# Designing a minibinder for tubulin-specific chaperone A

Target, tubulin-specific chaperone A from Orbiliaceae: MPPPSPLKIRTSSVTRLIKEEQSYHKELASQKARLQRMEDNNEDVYEIKQQKKVVVDTEQMIPAVQQKLELAVEALELQLELIEEETDEKKAAVLAVEEAKKIYEGQPSSVGNSLFTEAA

Starting binder: HETEGEAEERARNTLRMAMFIVKTSKAGGLSDGDKKATREMLSRFLAKETDPVLRSLYQQTIAFLAQ

Backbone model:
Amino acid sequence: MPPPSPLKIRTSSVTRLIKEEQSYHKELASQKARLQRMEDNNEDVYEIKQQKKVVVDTEQMIPAVQQKLELAVEALELQLELIEEETDEKKAAVLAVEEAKKIYEGQPSSVGNSLFTEAA
Amino acid sequence: HETEGEAEERARNTLRMAMFIVKTSKAGGLSDGDKKATREMLSRFLAKETDPVLRSLYQQTIAFLAQ
Repeated sequence: MPPPSPLKIRTSSVTRLIKEEQSYHKELASQKARLQRMEDNNEDVYEIKQQKKVVVDTEQMIPAVQQKLELAVEALELQLELIEEETDEKKAAVLAVEEAKKIYEGQPSSVGNSLFTEAA
Repeated sequence: HETEGEAEERARNTLRMAMFIVKTSKAGGLSDGDKKATREMLSRFLAKETDPVLRSLYQQTIAFLAQ
């Protein structure tokens, strides 16, 4: 069985990191909703404090994965420069790059997004 | 012992260097002598590189300049 091409490897890394970034956004929303319910119900102060730490930890994962995604995209872009042939793999790679750039060149969805919004 | 931040910086610097070399070559900015000297430099970097991903990157860039 032949090894996957460098282009396919790099494209897969990008798509995986995109899904991972999306996953953290979903987890953050869930953890924030849980925190809000605990506060509304006047749950134990210690448990609320622990849930606040979970929210902060999850918030920090988003910029971290976005930095990894940026690096993965740079690696994929180089593969695209090395390959002259137009293939379905190359087309998939271009689409993955375009999707990824919307994530890390845009605003973080949970932290700091109001300060430097693209909508202006 | 290399930190995660140092490894990430090394990878980014390697990618940027490789991209510059490839784009400059495609634009016709490297003579045959320049390509040879660049391949020799990249071979020295490859000899010191331990990360399989970056080693592959060096190898592909060297091969690109040899065509």

All structures and binding outcomes here are computed predictions, not measurements.

## Helix 1 and the target's glutamates

Trial 1 changes binder glutamate 4 to tyrosine, lysine 26 to histidine and phenylalanine 64 to serine. In helix 1, Glu4 has no steady partner, while Lys26 forms a salt bridge with target Glu81 and hydrogen-bonds to its backbone. Phe64, in helix 3, rests against target Leu82.

Predicted affinity falls sharply, and no reliable binding pose emerges. Losing charge pairing and hydrophobic contact together is a plausible cause. The parent sequence, meaning the best design so far, stays unchanged, since only improvements are carried forward.

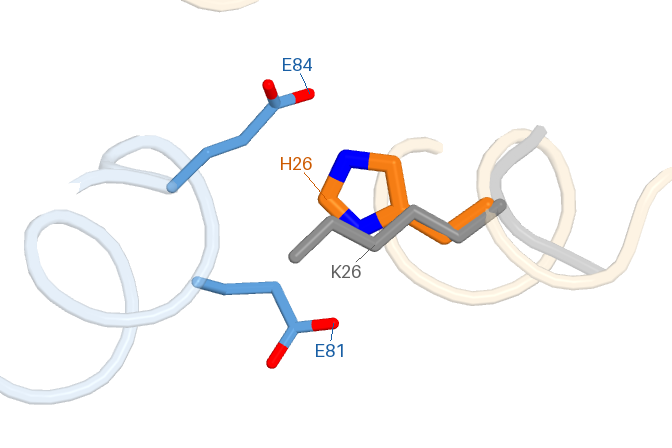
Binder lysine 26 (gray) to histidine (orange), with target Glu81 and Glu84 (blue). Dashes in these pictures mark polar contacts in a single prediction; a bond that most other predictions lack is treated as absent in the text.

Trial 2 changes methionine 19 to tryptophan and lysine 26 to isoleucine. Met19 lies against target Glu77, Leu78 and Glu81, the partner of Lys26. The result is a large predicted loss, with the binder's placement uncertain. Tryptophan may be too bulky to replace flexible methionine, and isoleucine cannot form a salt bridge.

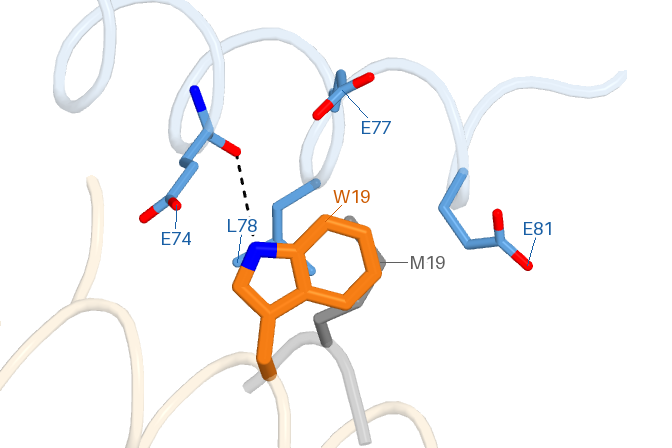
Methionine 19 to tryptophan, near target Glu77, Leu78 and Glu81.

In trial 3, arginine 12 to glutamate accompanies valine 22 to glutamate. Arg12 pairs with target Glu74, and Val22 touches target Glu81. Predicted binding is far weaker, and no dependable complex forms. Both mutations put negative charge beside target glutamates, so repulsion is likely.

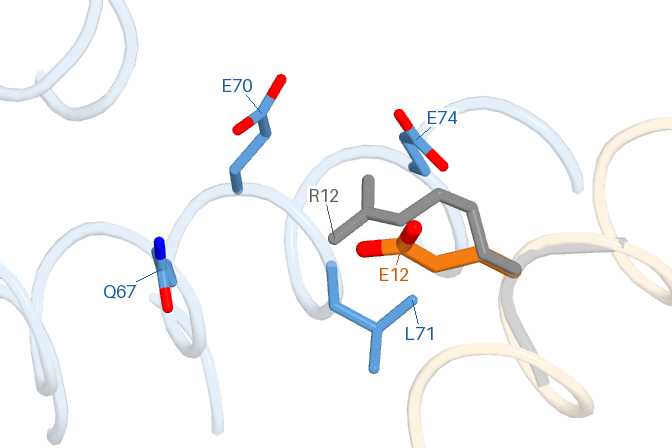
Arginine 12 to glutamate, overlaid on the parent pose near target Glu70 and Glu74.

## Helices 1 and 3 around target Arg10 and Glu74

Trial 4 changes leucine 15 to isoleucine and valine 53 to serine. Leu15 contacts target Leu71, Glu74 and Ala75, while Val53, in helix 3, grazes target Arg10. Predicted affinity rises, making this the parent sequence.

Ile15 trades target Leu71 for Leu78, Ser53 hydrogen-bonds to Arg10, and binder Glu4 gains a salt bridge with target Lys68. The added polar contacts may explain the gain, though neither mutation is tested alone.

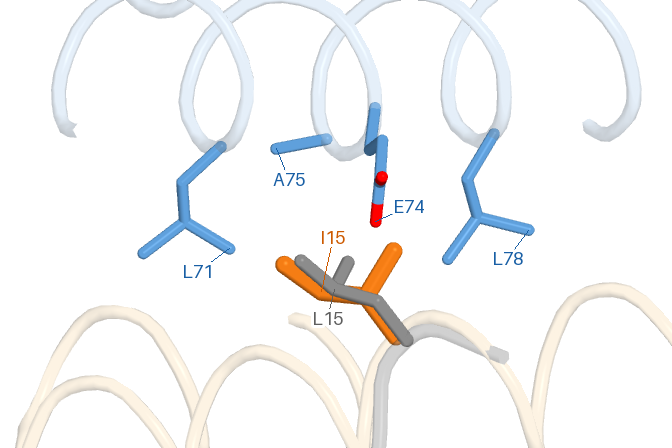
Leucine 15 to isoleucine, among target Leu71, Glu74, Ala75 and Leu78.

Trial 5 combines isoleucine 15 to leucine, arginine 16 to histidine and serine 56 to aspartate. Ile15 touches target Glu74, Ala75 and Leu78, Arg16 pairs with Glu74, and Ser56 has no lasting contact. The combination is predicted to be beneficial and becomes the parent sequence.

Leu15 gives up Leu78, His16 touches and hydrogen-bonds to Glu74, and Asp56 forms a salt bridge with target Arg10. Binder Arg12 also gains one with target Glu70. Better charge pairing on both helices probably helps.

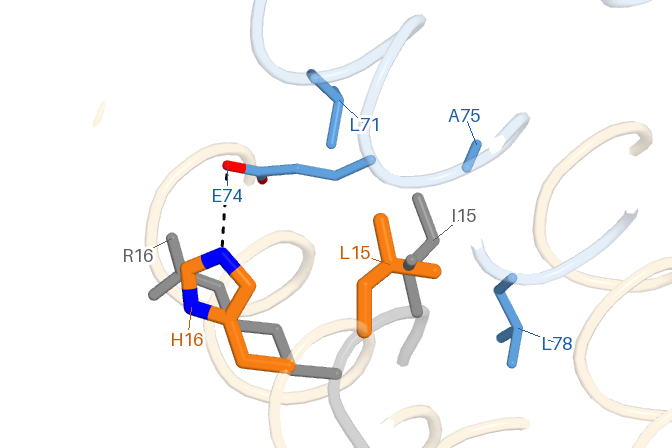
Isoleucine 15 to leucine and arginine 16 to histidine, near target Glu74 and Ala75.

Trial 6 changes lysine 23 to alanine, aspartate 56 to glutamate and threonine 61 to asparagine. Lys23 leans on target Glu81, Asp56 pairs with target Arg10, and Thr61 brushes target Leu78 and Leu82. Predicted affinity falls steeply, leaving no trustworthy pose. Glutamate preserves the charge, so its extra length may matter, but the other mutations could equally be responsible.

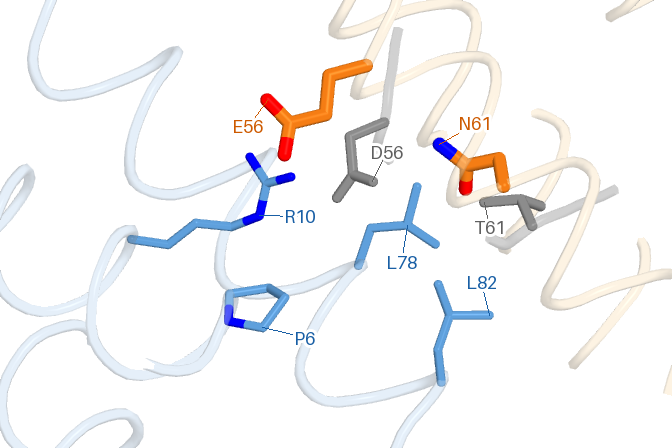
Aspartate 56 to glutamate and threonine 61 to asparagine, overlaid on the parent pose near target Arg10, Leu78 and Leu82.

Trial 7 brings alanine 11 to leucine, aspartate 56 to tyrosine and glutamine 60 to leucine. Ala11 just reaches target Leu71, Asp56 pairs with target Arg10, and Gln60 hydrogen-bonds to target Gln79. A large predicted loss follows.

Leu11 meets Leu71, Tyr56 meets target Pro6 and Gln79, and Leu60 meets target Gln79 and Leu82. This packing apparently cannot replace the polar bonds lost at positions 56 and 60, along with binder Arg12's salt bridges.

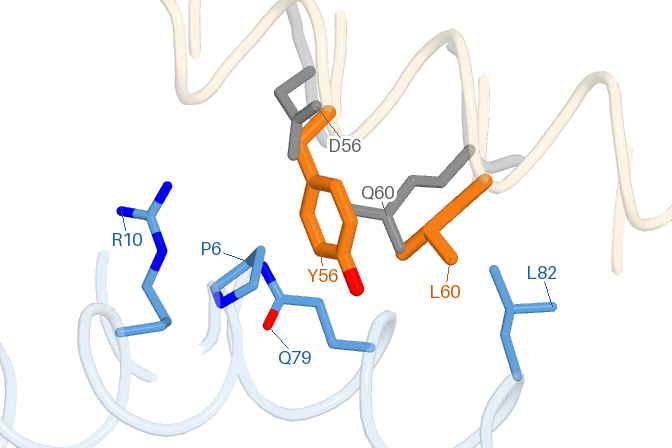
Glutamine 60 to leucine and aspartate 56 to tyrosine, with target Pro6, Arg10, Gln79 and Leu82.

Trial 8 changes leucine 15 to tyrosine and serine 53 to alanine. Leu15 sits against target Glu74 and Ala75, and Ser53 hydrogen-bonds to target Arg10. Predicted binding is much weaker. Tyr15 adds contact with target Leu71, but Ala53 loses the hydrogen bonding and binder His16 leaves Glu74. The large ring may disturb the fit of its neighbors.

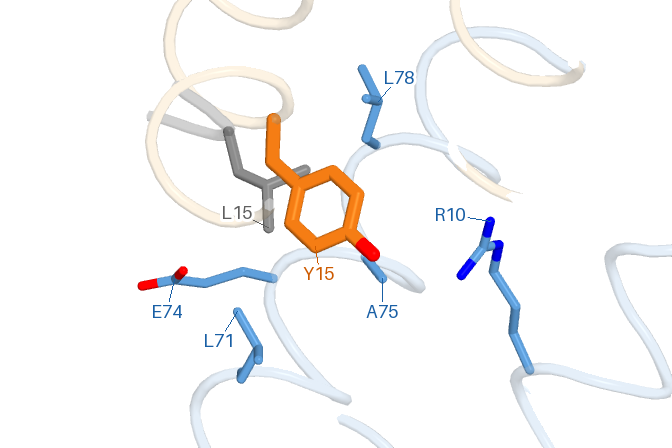
Leucine 15 to tyrosine, beside target Leu71, Glu74 and Ala75.

## Helix 1 along target Leu71 and Leu78

Trial 9 changes glutamate 8 to glutamine and serine 25 to asparagine. Glu8 skims target Lys68 and Leu71, while Ser25 has no regular partner. The pair is predicted to be strongly deleterious. Gln8 settles against Leu71, Asn25 stays unengaged, and binder Glu4 loses its salt bridge with Lys68. The contacts do not readily explain so large an effect.

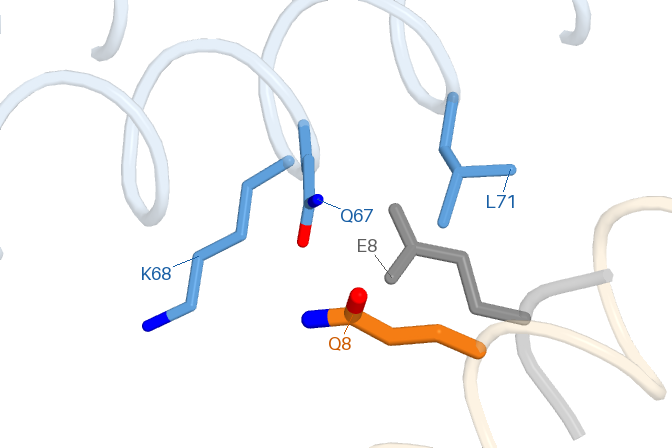
Glutamate 8 to glutamine, near target Gln67, Lys68 and Leu71.

Trial 10 combines glutamate 8 to glutamine with alanine 18 to leucine and serine 53 to valine. Glu8 again skims target Lys68 and Leu71, Ala18 touches target Leu78, and Ser53 hydrogen-bonds to target Arg10. This gives a predicted gain and a new parent sequence.

Gln8 rests on Leu71, Leu18 on Leu78, and binder Gln60 regains contact with target Leu82. Val53 only grazes target Arg10 and Ala75, so serine's hydrogen bonding appears dispensable here. Better hydrophobic packing may compensate. Gln8 has now appeared in both a loss and a gain, showing why a grouped result cannot be assigned to one mutation.

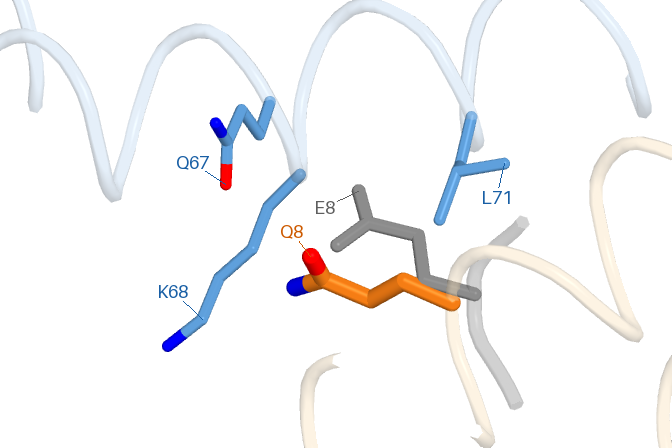
Glutamate 8 to glutamine, with target Gln67, Lys68 and Leu71.

Trial 11 changes histidine 16 to arginine, leucine 18 to glycine and serine 25 to lysine. His16 hydrogen-bonds to target Glu74, Leu18 contacts target Leu78, and Ser25 lacks a partner. The set is predicted to be neutral, and the parent sequence stands. Arg16 forms a salt bridge with Glu74, Gly18 hardly reaches Leu78, and Lys25 remains free. These positions may be tolerant, or opposing effects may cancel.

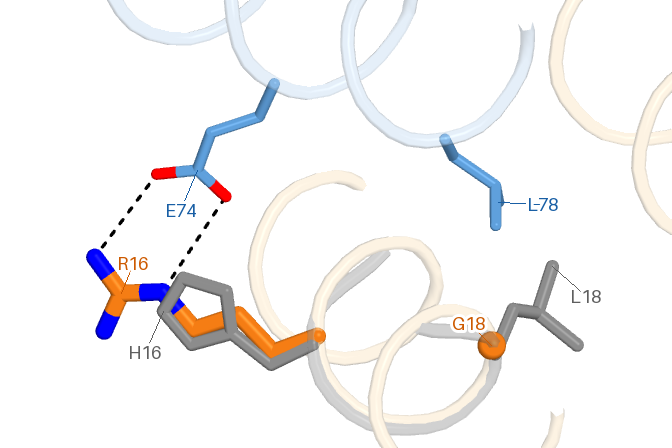
Histidine 16 to arginine and leucine 18 to glycine, facing target Glu74 and Leu78.

## Helix 3 and the surface around target Gln79 and Leu82

Trial 12 changes aspartate 51 to asparagine and glutamine 60 to glutamate. Asp51 lies in a loop without steady target contact, whereas Gln60 hydrogen-bonds to target Gln79 and touches target Leu82. Predicted affinity falls sharply.

Asn51 remains unengaged, and Glu60 makes only glancing contact with target Arg10, Gln79 and Leu82. Position 60 is the likelier cause: glutamate resembles glutamine in shape, but its charged side chain cannot donate a hydrogen bond and is costlier to bury.

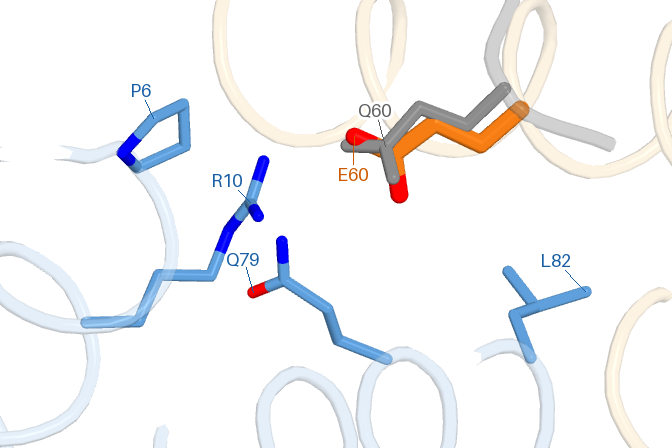
Glutamine 60 to glutamate, near target Arg10, Gln79 and Leu82.

In trial 13, valine 22 to phenylalanine accompanies aspartate 56 to glutamine. Val22 contacts target Glu81 and Leu82, and Asp56 pairs with target Arg10. The predicted loss is large.

Gln56 touches target Pro6 and forms no salt bridge. Phe22 keeps valine's partners, but binder Lys23 and Lys26 stop packing against Glu81, and Lys26 loses its hydrogen bond to the target backbone. Crowding by the ring and the missing charge could both contribute.

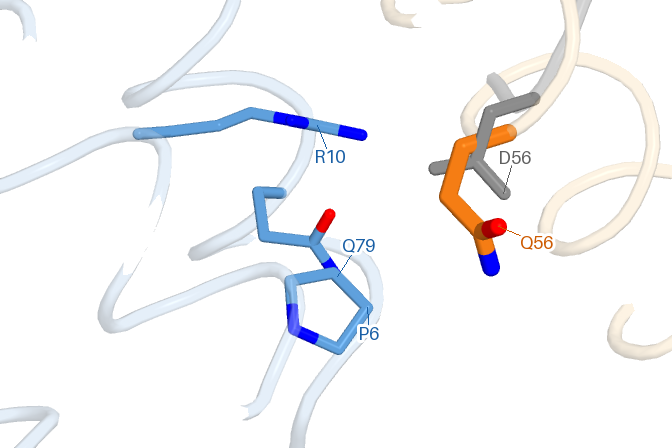
Aspartate 56 to glutamine, beside target Pro6, Arg10 and Gln79.

Trial 14 changes leucine 15 to glutamate and leucine 57 to isoleucine. Leu15 touches target Glu74 and Ala75, and Leu57 touches target Arg10, Ala75 and Leu78. Predicted binding is far weaker. Glu15 sits close to Glu74, where like charges probably repel. Ile57 keeps Leu78 but exchanges its other partners for target Leu82, so altered branching may also hurt.

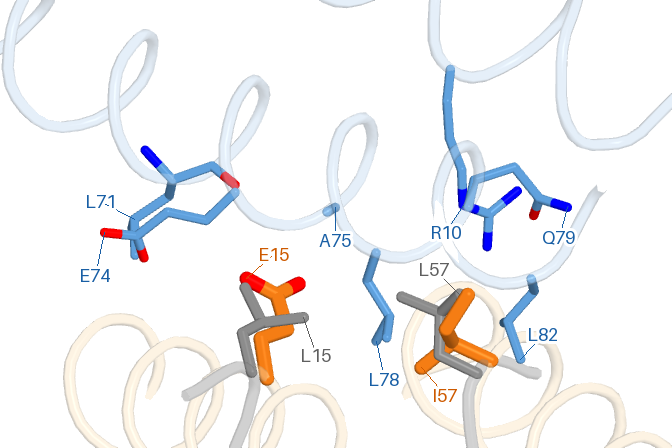
Leucine 57 to isoleucine and leucine 15 to glutamate, with target Glu74, Ala75, Leu78 and Leu82.

Trial 15 combines valine 22 to histidine, lysine 23 to glycine and glutamine 60 to tyrosine. Val22 and Lys23 contact target Glu81, Val22 and Gln60 contact target Leu82, and Gln60 hydrogen-bonds to target Gln79. The set is predicted to be highly deleterious. Without a credible pose, disrupted packing around Glu81 and Leu82 is only a possible explanation.

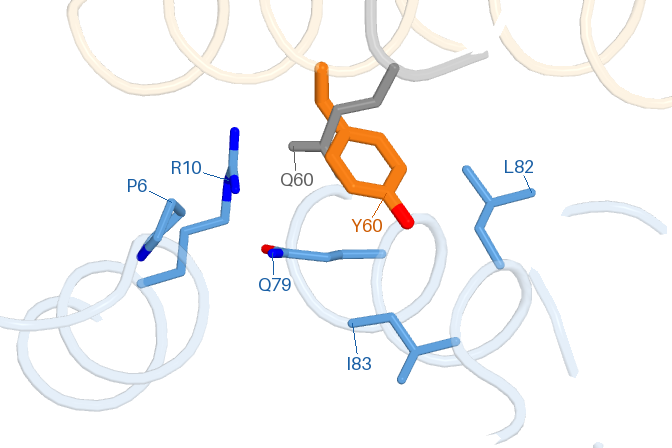
Glutamine 60 to tyrosine, near target Gln79, Leu82 and Ile83.

Trial 16 changes lysine 23 to tyrosine, glutamine 60 to valine and threonine 61 to tryptophan. Lys23 touches target Glu81, Gln60 engages target Gln79 and Leu82, and Thr61 brushes Leu82. Predicted affinity falls steeply, and the binder cannot be placed reliably. Valine's side chain cannot hydrogen-bond, and the new aromatic rings may crowd the interface.

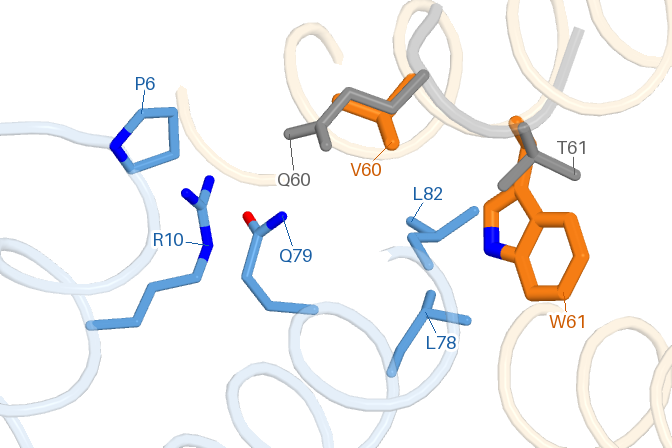
Glutamine 60 to valine and threonine 61 to tryptophan, overlaid on the parent pose near target Leu78, Gln79 and Leu82.

Trial 17 changes histidine 16 to tyrosine and glutamine 60 to tyrosine. The old residues hydrogen-bond to target Glu74 and Gln79, respectively. Predicted binding is weaker. Tyr16 finds no stable partner, Tyr60 lies against target Pro6, and binder Leu57 loses target Arg10. The missing hydrogen bonds are a likely reason.

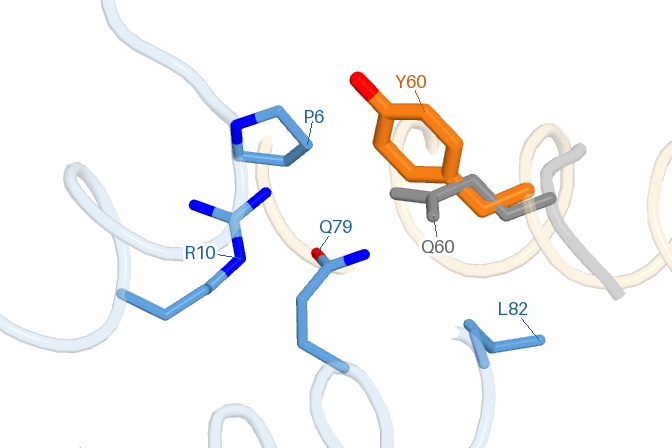
Glutamine 60 to tyrosine, with target Pro6, Arg10, Gln79 and Leu82.

## The whole interface

The best design comes from trial 10: HETEGEAQERARNTLHMLMFIVKTSKAGGLSDGDKKATREMLSRFLAKETDPVLRDLYQQTIAFLAQ

It differs from the start by glutamate 8 to glutamine, arginine 16 to histidine, alanine 18 to leucine and serine 56 to aspartate. Its predicted binding is far stronger, and its interface is modelled with confidence.

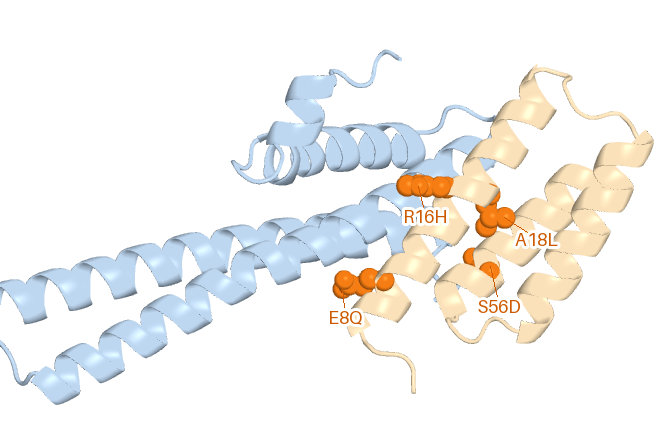
The final complex, with the target pale blue, the binder pale orange and side chains that differ from the start as orange spheres.

The predictions favor a nonpolar core bordered by matched charges, though no mutation is tested alone. Binder Ala11, Leu15, Leu18, Met19, Val22, Leu57 and Phe64 cover the strip formed by target Leu71, Ala75, Leu78 and Leu82. On helix 1, they favor positive side chains facing the target's acids: Arg12 for target Glu70 and Glu74, and Lys26 for target Glu81. Either histidine or arginine appears to suit position 16. On helix 3, they favor a short acid, Asp56, opposite target Arg10, and a neutral amide, Gln60, opposite target Gln79.

The predictions argue against acids at binder positions 12, 15, 22 and 60, against large rings at 15, 19 and 22, and against trading the polar bonds at 26, 56 and 60 for nonpolar packing.